# Shaping a minibinder for a Flavobacterium lipocalin-like protein

The target is a lipocalin-like domain-containing protein from Flavobacterium, possibly just one domain of it. The site lies mostly on strands, where aromatic and aliphatic side chains mix with charged ones, bordered by loops and a short helical stretch.

Target sequence: MKYFFFLLLFGLSLNLAAQECDYAEKFTDSLGTYKSTKDYVISEKNFAGKSSYIFFKLINSSGTPILNFQSIQKSADFIKATCFDGNSKLYLQLENGKIITLIHDTDESCGTMVRIEEENKYSRYLAGNFLFLTGSIEDLKSSPISLLRVKSVTEITDFIVKKEFVSELTGKTYQPSVYFMNYLKCIED

Starting 91-residue minibinder: MSEAIRELAEYLRKLKSEDFKKLLEIVAAGGGVEIAFMLEQVRSRPPEEAVEVARGNARPAIRLLEENIDDHPELRSVFRELISLFKGLLR

A model of the two together, with the target as the first chain:
């Protein structure tokens, strides 16, 4: 009985280690190879008719690794613009105590808002590409993350990174704390 | 190019709200949240204001629609038409 249960747990662990890379794009041209993963839900908050989502996508652009950050907010109320600029950053707190900083590219990017008549809501999209500093990828592969801090032009906002949750938006289960441990391999050369 | 974006916008606006909502759910569940938001923009904004975001998302949109078309027979004609329209944006 005891050894049968132990063998089942061992088999499940091996299956978890075999996660596939699921690419949104993968091609080669005269500039080099481009790879991008599909969107992964990092944070989802639904409260009082308002929704907030954070998605990550990993990109390798001609050998340069990039984290694409995306934010969607939905509300019956007008949603004020938030922007990234050359001073904007993402901070990732690792469970091992390290803090990893990612740097926004130099282009200013502000959110775009649309009206969704069918839902009687506004939807605002903000995106930015963030660069990894030397040694950051190795560190992110070595430990789960516990907190995401987003420094935009006018705001600093903290997000608790859960070990696991089921998204109401997609119906899927996500494990955002181990996102980099599972998926950074997808954008290696 | 201005004709291609207008055709895409016209098609998306003619979809019944129920079919468009289901399309967004399928696209988001397939890992195409940026594509889902692009579809909302093209349906809601003047075509000339949405052309850049639509063109930038056309390749991953085609791939995602092709990957999911067999799993959603109730929307097969919508997926085929959208794939054709996105290919038109890339020409």
């Amino acid at each position: 009985m005891k050894y049968f249960f132990f063998l089942l747990l061992f088999g499940l662990s091996l299956n978890l280690a075999a996660q596939e890379c699921d690419y949104a794009e993968k091609f080669t041209d005269s500039l080099g190879t481009y790879k991008s993963t599909k969107d992964y839900v990092i944070s989802e908050k639904n409260f009082a008719g308002k929704s907030s989502y954070i998605f990550f996508k990993l990109i390798n652009s001609s050998g340069t690794p990039i984290l694409n950050f995306q934010s969607i907010q939905k509300s019956a109320d007008f949603i004020k613009a938030t922007c990234f600029d050359g001073n904007s950053k993402l901070y990732l707190q690792l469970e091992n105590g390290k803090i990893i900083t990612l740097i926004h590219d130099t282009d200013e990017s502000c959110g775009t808002m649309v009206r969704i008549e069918e839902e009687n809501k506004y939807s605002r999209y903000l995106a930015g590409n963030f660069l990894f500093l030397t040694g950051s990828i190795e560190d992110l592969k070595s430990s789960p993350i516990s907190l995401l801090r987003v420094k935009s032009v006018t705001e600093i906002t903290d997000f608790i990174v859960k070990k696991e949750f089921v998204s109401e938006l997609t119906g899927k289960t996500y494990q955002p704390s181990v996102y980099f441990m599972n998926y950074l391999k997808c954008i290696e050369d | 190019m201005s004709e291609a974006i207008r055709e895409l916008a016209e098609y998306l606006r003619k979809l019944k709200s129920e079919d468009f909502k289901k399309l967004l759910e399928i696209v988001a569940a397939g890992g195409g949240v940026e594509i889902a938001f692009m579809l909302e923009q093209v349906r809601s904004r003047p075509p000339e204001e949405a052309v850049e975001v639509a063109r930038g998302n056309a390749r991953p949109a085609i791939r995602l629609l092709e990957e999911n078309i067999d799993d959603h027979p109730e929307l097969r004609s919508v997926f085929r038409e959208l794939i054709s329209l996105f290919k038109g944006l890339l020409r």

All structures and binding effects here are a prediction model's presumably sensible guesses, not measurements. Each step makes swaps in the baseline, the best design so far.

## Helix 3 and its neighbours

What happens with V33A and E34R in binder helix 3, plus P60S in helix 4? Predicted affinity falls steeply, and the binder cannot be placed reliably. Binder Val33 normally rests on target Asp39 and Phe55, and Pro60 on target Ala24 and Glu25. Binder Glu34 pairs with target Lys57, which arginine might repel, though no swap is isolated.

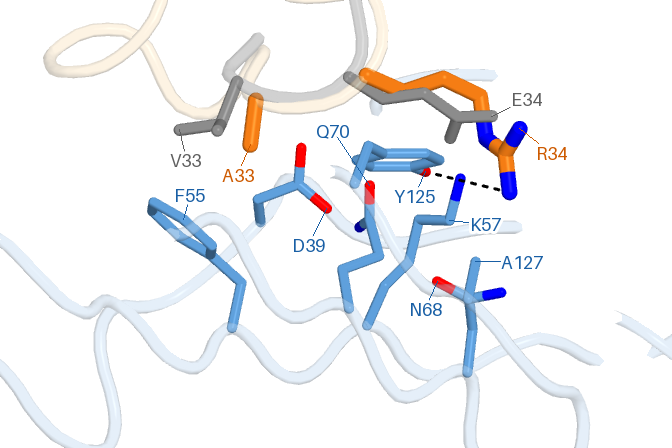
E34R and V33A near target Asp39, Phe55 and Lys57, with old side chains gray, new ones orange and target residues blue. Each close-up shows one of several predicted models, with close polar atoms joined by dashes; the text goes by what most predictions agree on, which may be fewer bonds.

Does Q41N, further along helix 3, matter? It is predicted to be harmful. Glutamine brushes target Thr112 and Val114, while asparagine, one carbon shorter, reaches only Val114, suggesting that length counts here.

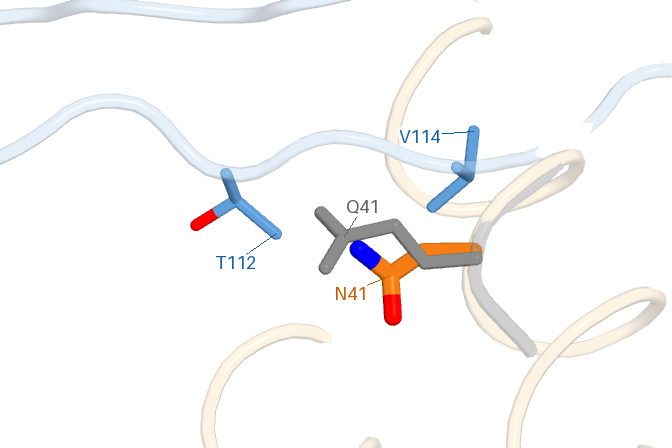
Q41N beside target Thr112 and Val114.

How does the charge reversal E25K in helix 2 fare? Predicted affinity increases, and the swap joins the baseline. Glutamate has no lasting partner, whereas lysine grazes target Leu169, Thr170 and Gly171. Such light contacts hardly explain the gain.

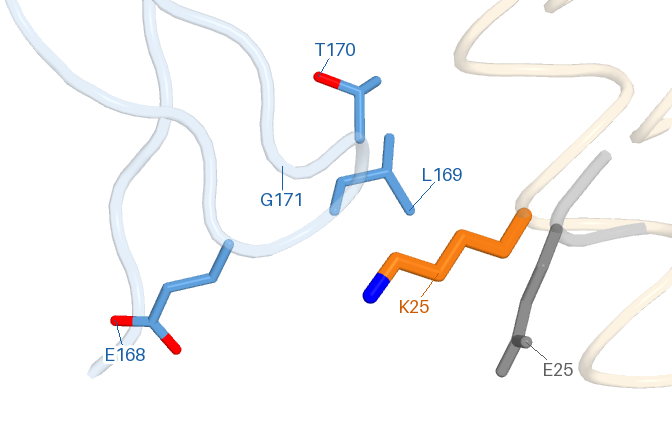
E25K beside target Leu169, Thr170 and Gly171.

What about V33D and S44W, at opposite ends of helix 3? Predicted affinity drops sharply, with no dependable pose. Aspartate would put a negative charge against target Asp39, and tryptophan adds bulk where serine only skims target Val114 and Arg115. Either could be responsible.

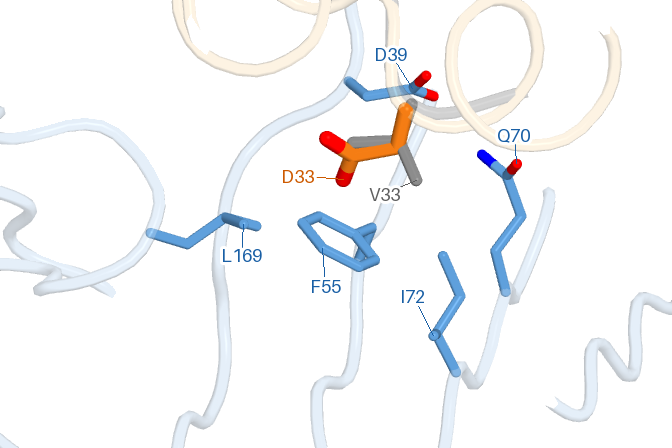
V33D laid onto the earlier pose, near target Asp39 and Phe55.

What if K25E accompanies F37I in helix 3? The pair is predicted to be harmless, and the baseline stays. The pose changes, however. Binder residue 37 leaves target Thr112, Val114, Ser123 and Tyr125 for Asp39, Phe55 and Thr170, while binder residue 25 loses its light contacts. Similar outcomes can hide different interfaces.

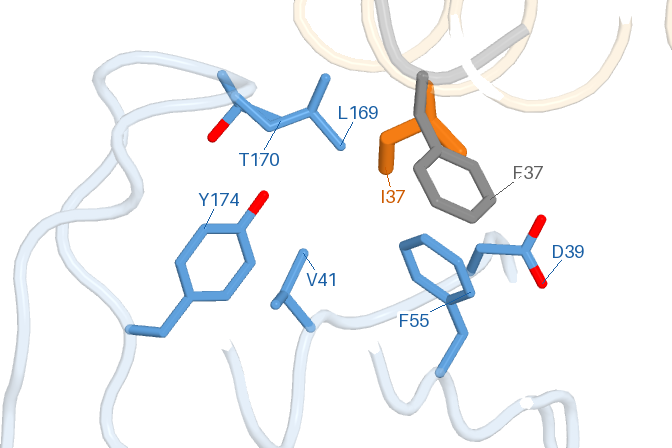
F37I near target Asp39, Phe55 and Thr170, with the old binder laid onto the new pose.

What do A29Y and G31H do where helix 2 runs into a loop? They are predicted to be very harmful, leaving no credible pose. Binder Ala29 and Gly31 make backbone hydrogen bonds with target Lys172 and Asp39, respectively. Rings may crowd this turn, or it may need glycine's flexibility.

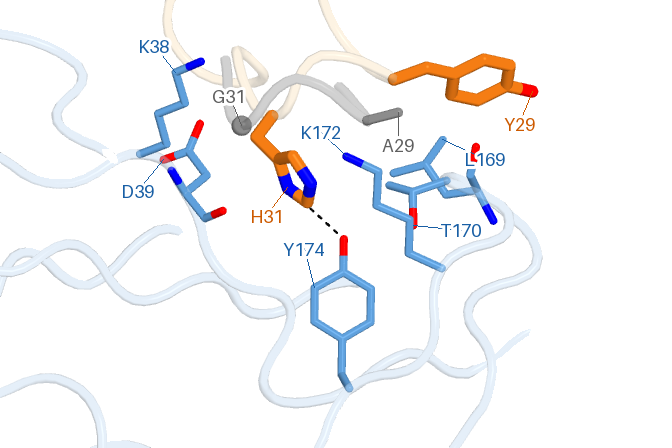
G31H and A29Y near target Asp39, Thr170 and Lys172.

How does helix 3 respond to V33A with S44Y? Predicted affinity rises, and both swaps carry forward. Alanine keeps valine's contacts with target Asp39 and Phe55. Tyrosine reaches beyond serine to lie against target Ile116 and Glu118, hydrogen bonding to the latter. That plausibly helps, but the swaps come together, and binder Lys21, Glu34 and Glu40 also gain polar contacts.

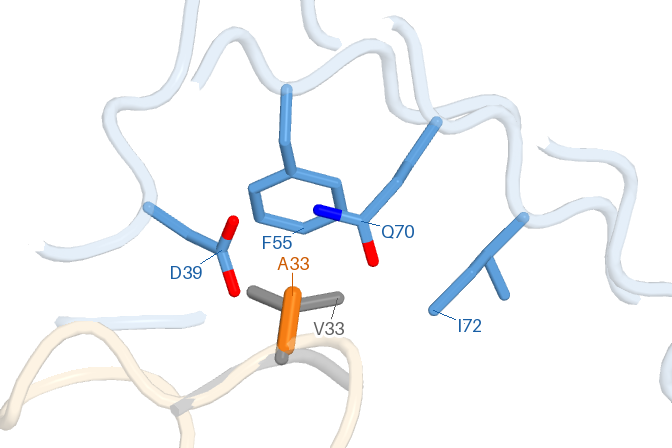
V33A beside target Asp39 and Phe55.

## The flanking helices and the rim

What does E67F do in helix 4? It decreases predicted affinity. Glutamate sits near the like-charged target Asp22 but forms a salt bridge with target Lys38, while phenylalanine finds no stable partner. The bridge seems to outweigh the repulsion.

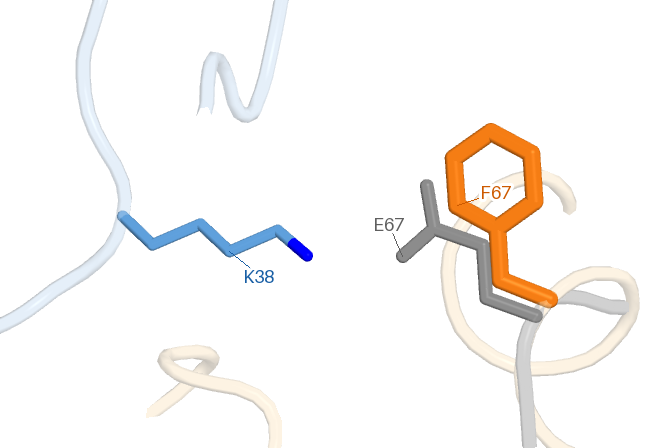
E67F beside target Lys38.

What follows from S17F and A28E in helix 2, together with Y44W? Predicted affinity plunges, and the placement becomes uncertain. Binder Ser17 normally skims target Glu118 and Glu119, and Ala28 meets target Leu169, an unlikely partner for a charge. Tryptophan also lacks the hydroxyl of binder Tyr44. The blame cannot be divided.

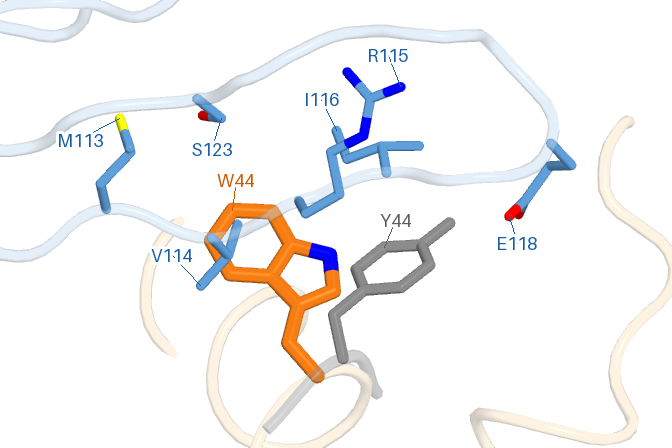
Y44W laid onto the earlier pose, near target Ile116 and Glu118.

How do K25M, A29S and E34Y fare together? They are predicted to do great harm. Methionine loses lysine's touch on target Leu169, and serine loses alanine's packing against target Thr170. Tyrosine leans on target Gln70 but gives up the salt bridge to Lys57. Binder Phe37 also slips off target Val114 and Ser123, so several losses may add up.

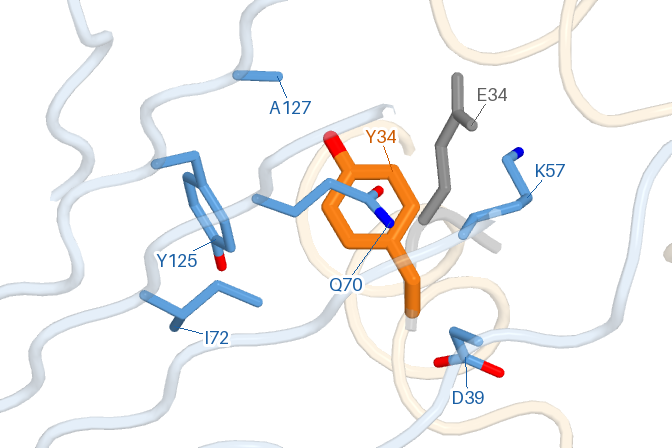
E34Y near target Asp39, Lys57 and Gln70.

And A29L with R63T in helix 4? Predicted affinity decreases. Leucine lies against target Thr170 and Lys172 but lacks alanine's backbone hydrogen bond to that lysine. Threonine grazes only target Ala24, where arginine also reaches Tyr23 and Glu25. A new salt bridge from binder Arg59 to target Glu25 apparently fails to compensate.

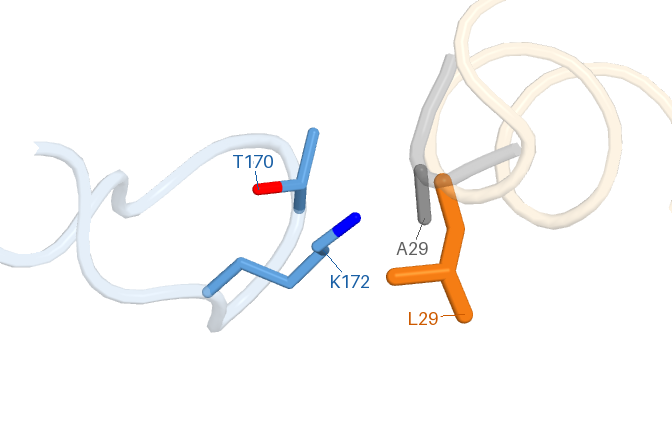
A29L beside target Thr170 and Lys172.

## Around the target's strand face

What comes of combining A28Y, E34Q and F37V? The trio is predicted to be helpful and enters the baseline. Tyrosine extends alanine's contact with target Leu169 to Phe55 and Ile72. Glutamine replaces the salt bridge to target Lys57 with a hydrogen bond. Valine covers less than phenylalanine, settling on target Ile72 and Tyr125. The new ring may make up for the lost one, though no swap earns the credit alone.

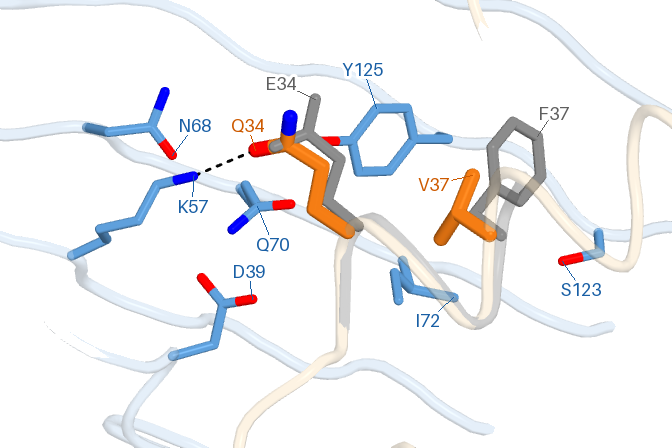
E34Q and F37V near target Lys57, Ile72 and Tyr125.

What does a long, charged side chain bring in A33R? Predicted affinity goes down. Arginine keeps alanine's contacts and adds a salt bridge to target Asp39 and hydrogen bonds to Asn68 and Gln70. However, it approaches the positive target Lys57, and binder Arg63 loses its bond to target Tyr23. Repulsion or crowding may outweigh the additions.

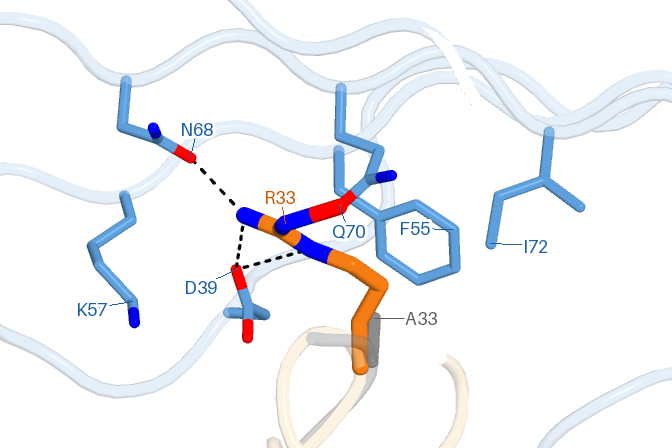
A33R among target Asp39, Lys57, Asn68 and Gln70.

Does G30S, at the end of helix 2, change anything? Predicted affinity holds about level, and the baseline keeps glycine. Both residues merely brush target Lys38, so the hydroxyl probably has little to do.

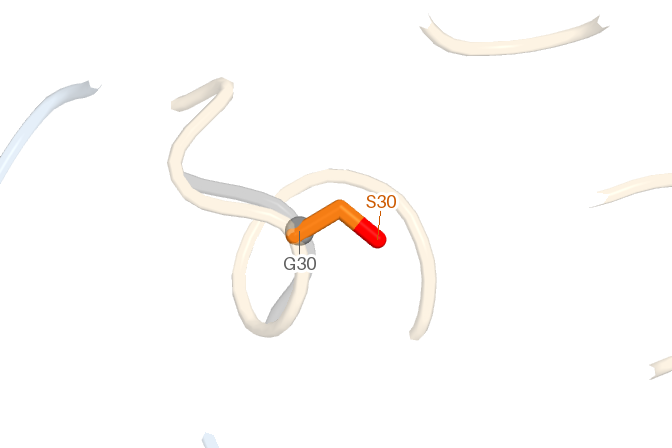
G30S, with no target residue close enough to be drawn.

How does helix 3 take A33P, Q34A and V37F? The combination is predicted to be harmful. Proline, which has no backbone amide hydrogen, loses the bond to target Asp39, and alanine drops glutamine's bonds with target Asp39 and Lys57. Phenylalanine regains broad packing around target Val114 and Tyr125, seemingly too little to offset this.

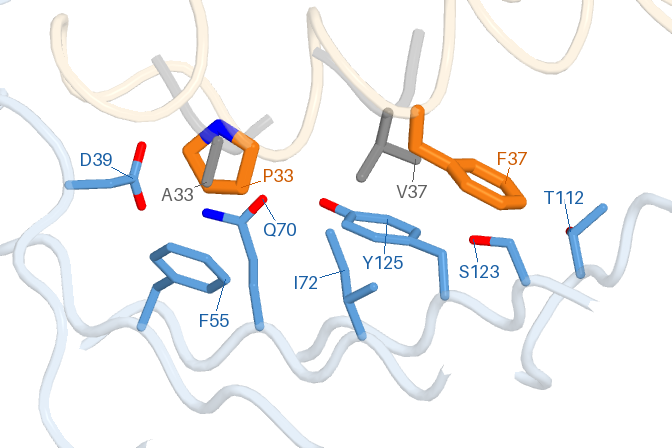
V37F and A33P near target Asp39, Phe55 and Tyr125.

What of Y28A and Y44S, with R45D in the loop after helix 3? Predicted affinity declines. Alanine cannot reach target Phe55 and Ile72, serine loses target Glu118, and aspartate only grazes target Val114, where arginine rests on both Thr112 and Val114. Thinner packing at all three positions is a likely cause.

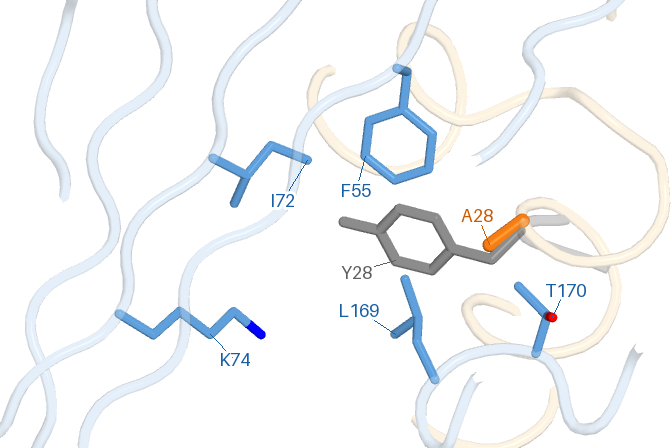
Y28A near target Phe55, Ile72 and Leu169.

## The whole interface

The best design carries E25K, A28Y, V33A, E34Q, F37V and S44Y. It has a confidently modelled interface and far higher predicted affinity than the start.

Final sequence: MSEAIRELAEYLRKLKSEDFKKLLKIVYAGGGAQIAVMLEQVRYRPPEEAVEVARGNARPAIRLLEENIDDHPELRSVFRELISLFKGLLR

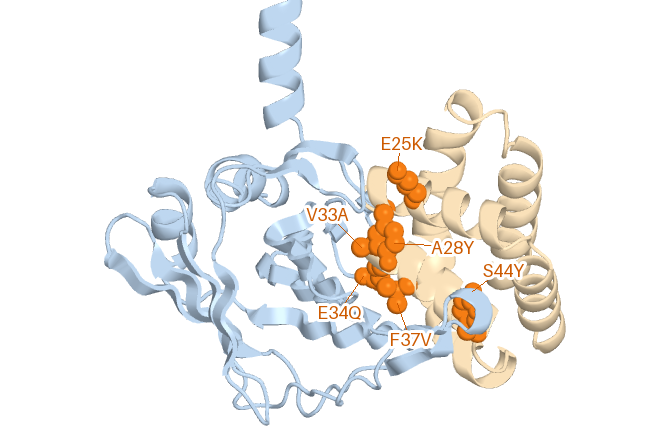
The final complex, with the target pale blue, the binder pale orange and side chains that differ from the start as orange spheres.

The predictions favor a binder anchored to target Asp39 by backbone hydrogen bonds involving binder Gly31, Ala33 and Gln34, with a small Ala29 bonding to target Lys172. Binder position 34 suits a partner for target Lys57, either glutamine or glutamate. Around this anchor, they favor binder Tyr28 over target Phe55, Ile72 and Leu169, accompanied by a compact Val37, and binder Tyr44 against target Ile116 and Glu118.

At the rim, the models prefer binder Lys25 and Gln41, and retain salt bridges from binder Glu40, Arg43 and Glu67 to target Lys74, Glu118 and Lys38, respectively. They disfavor bulk at binder positions 29 and 31, charge or proline at 33, and arginine or tyrosine at 34, though most of these warnings rest on combined swaps. Both variants with tryptophan at 44 also lack a reliable pose.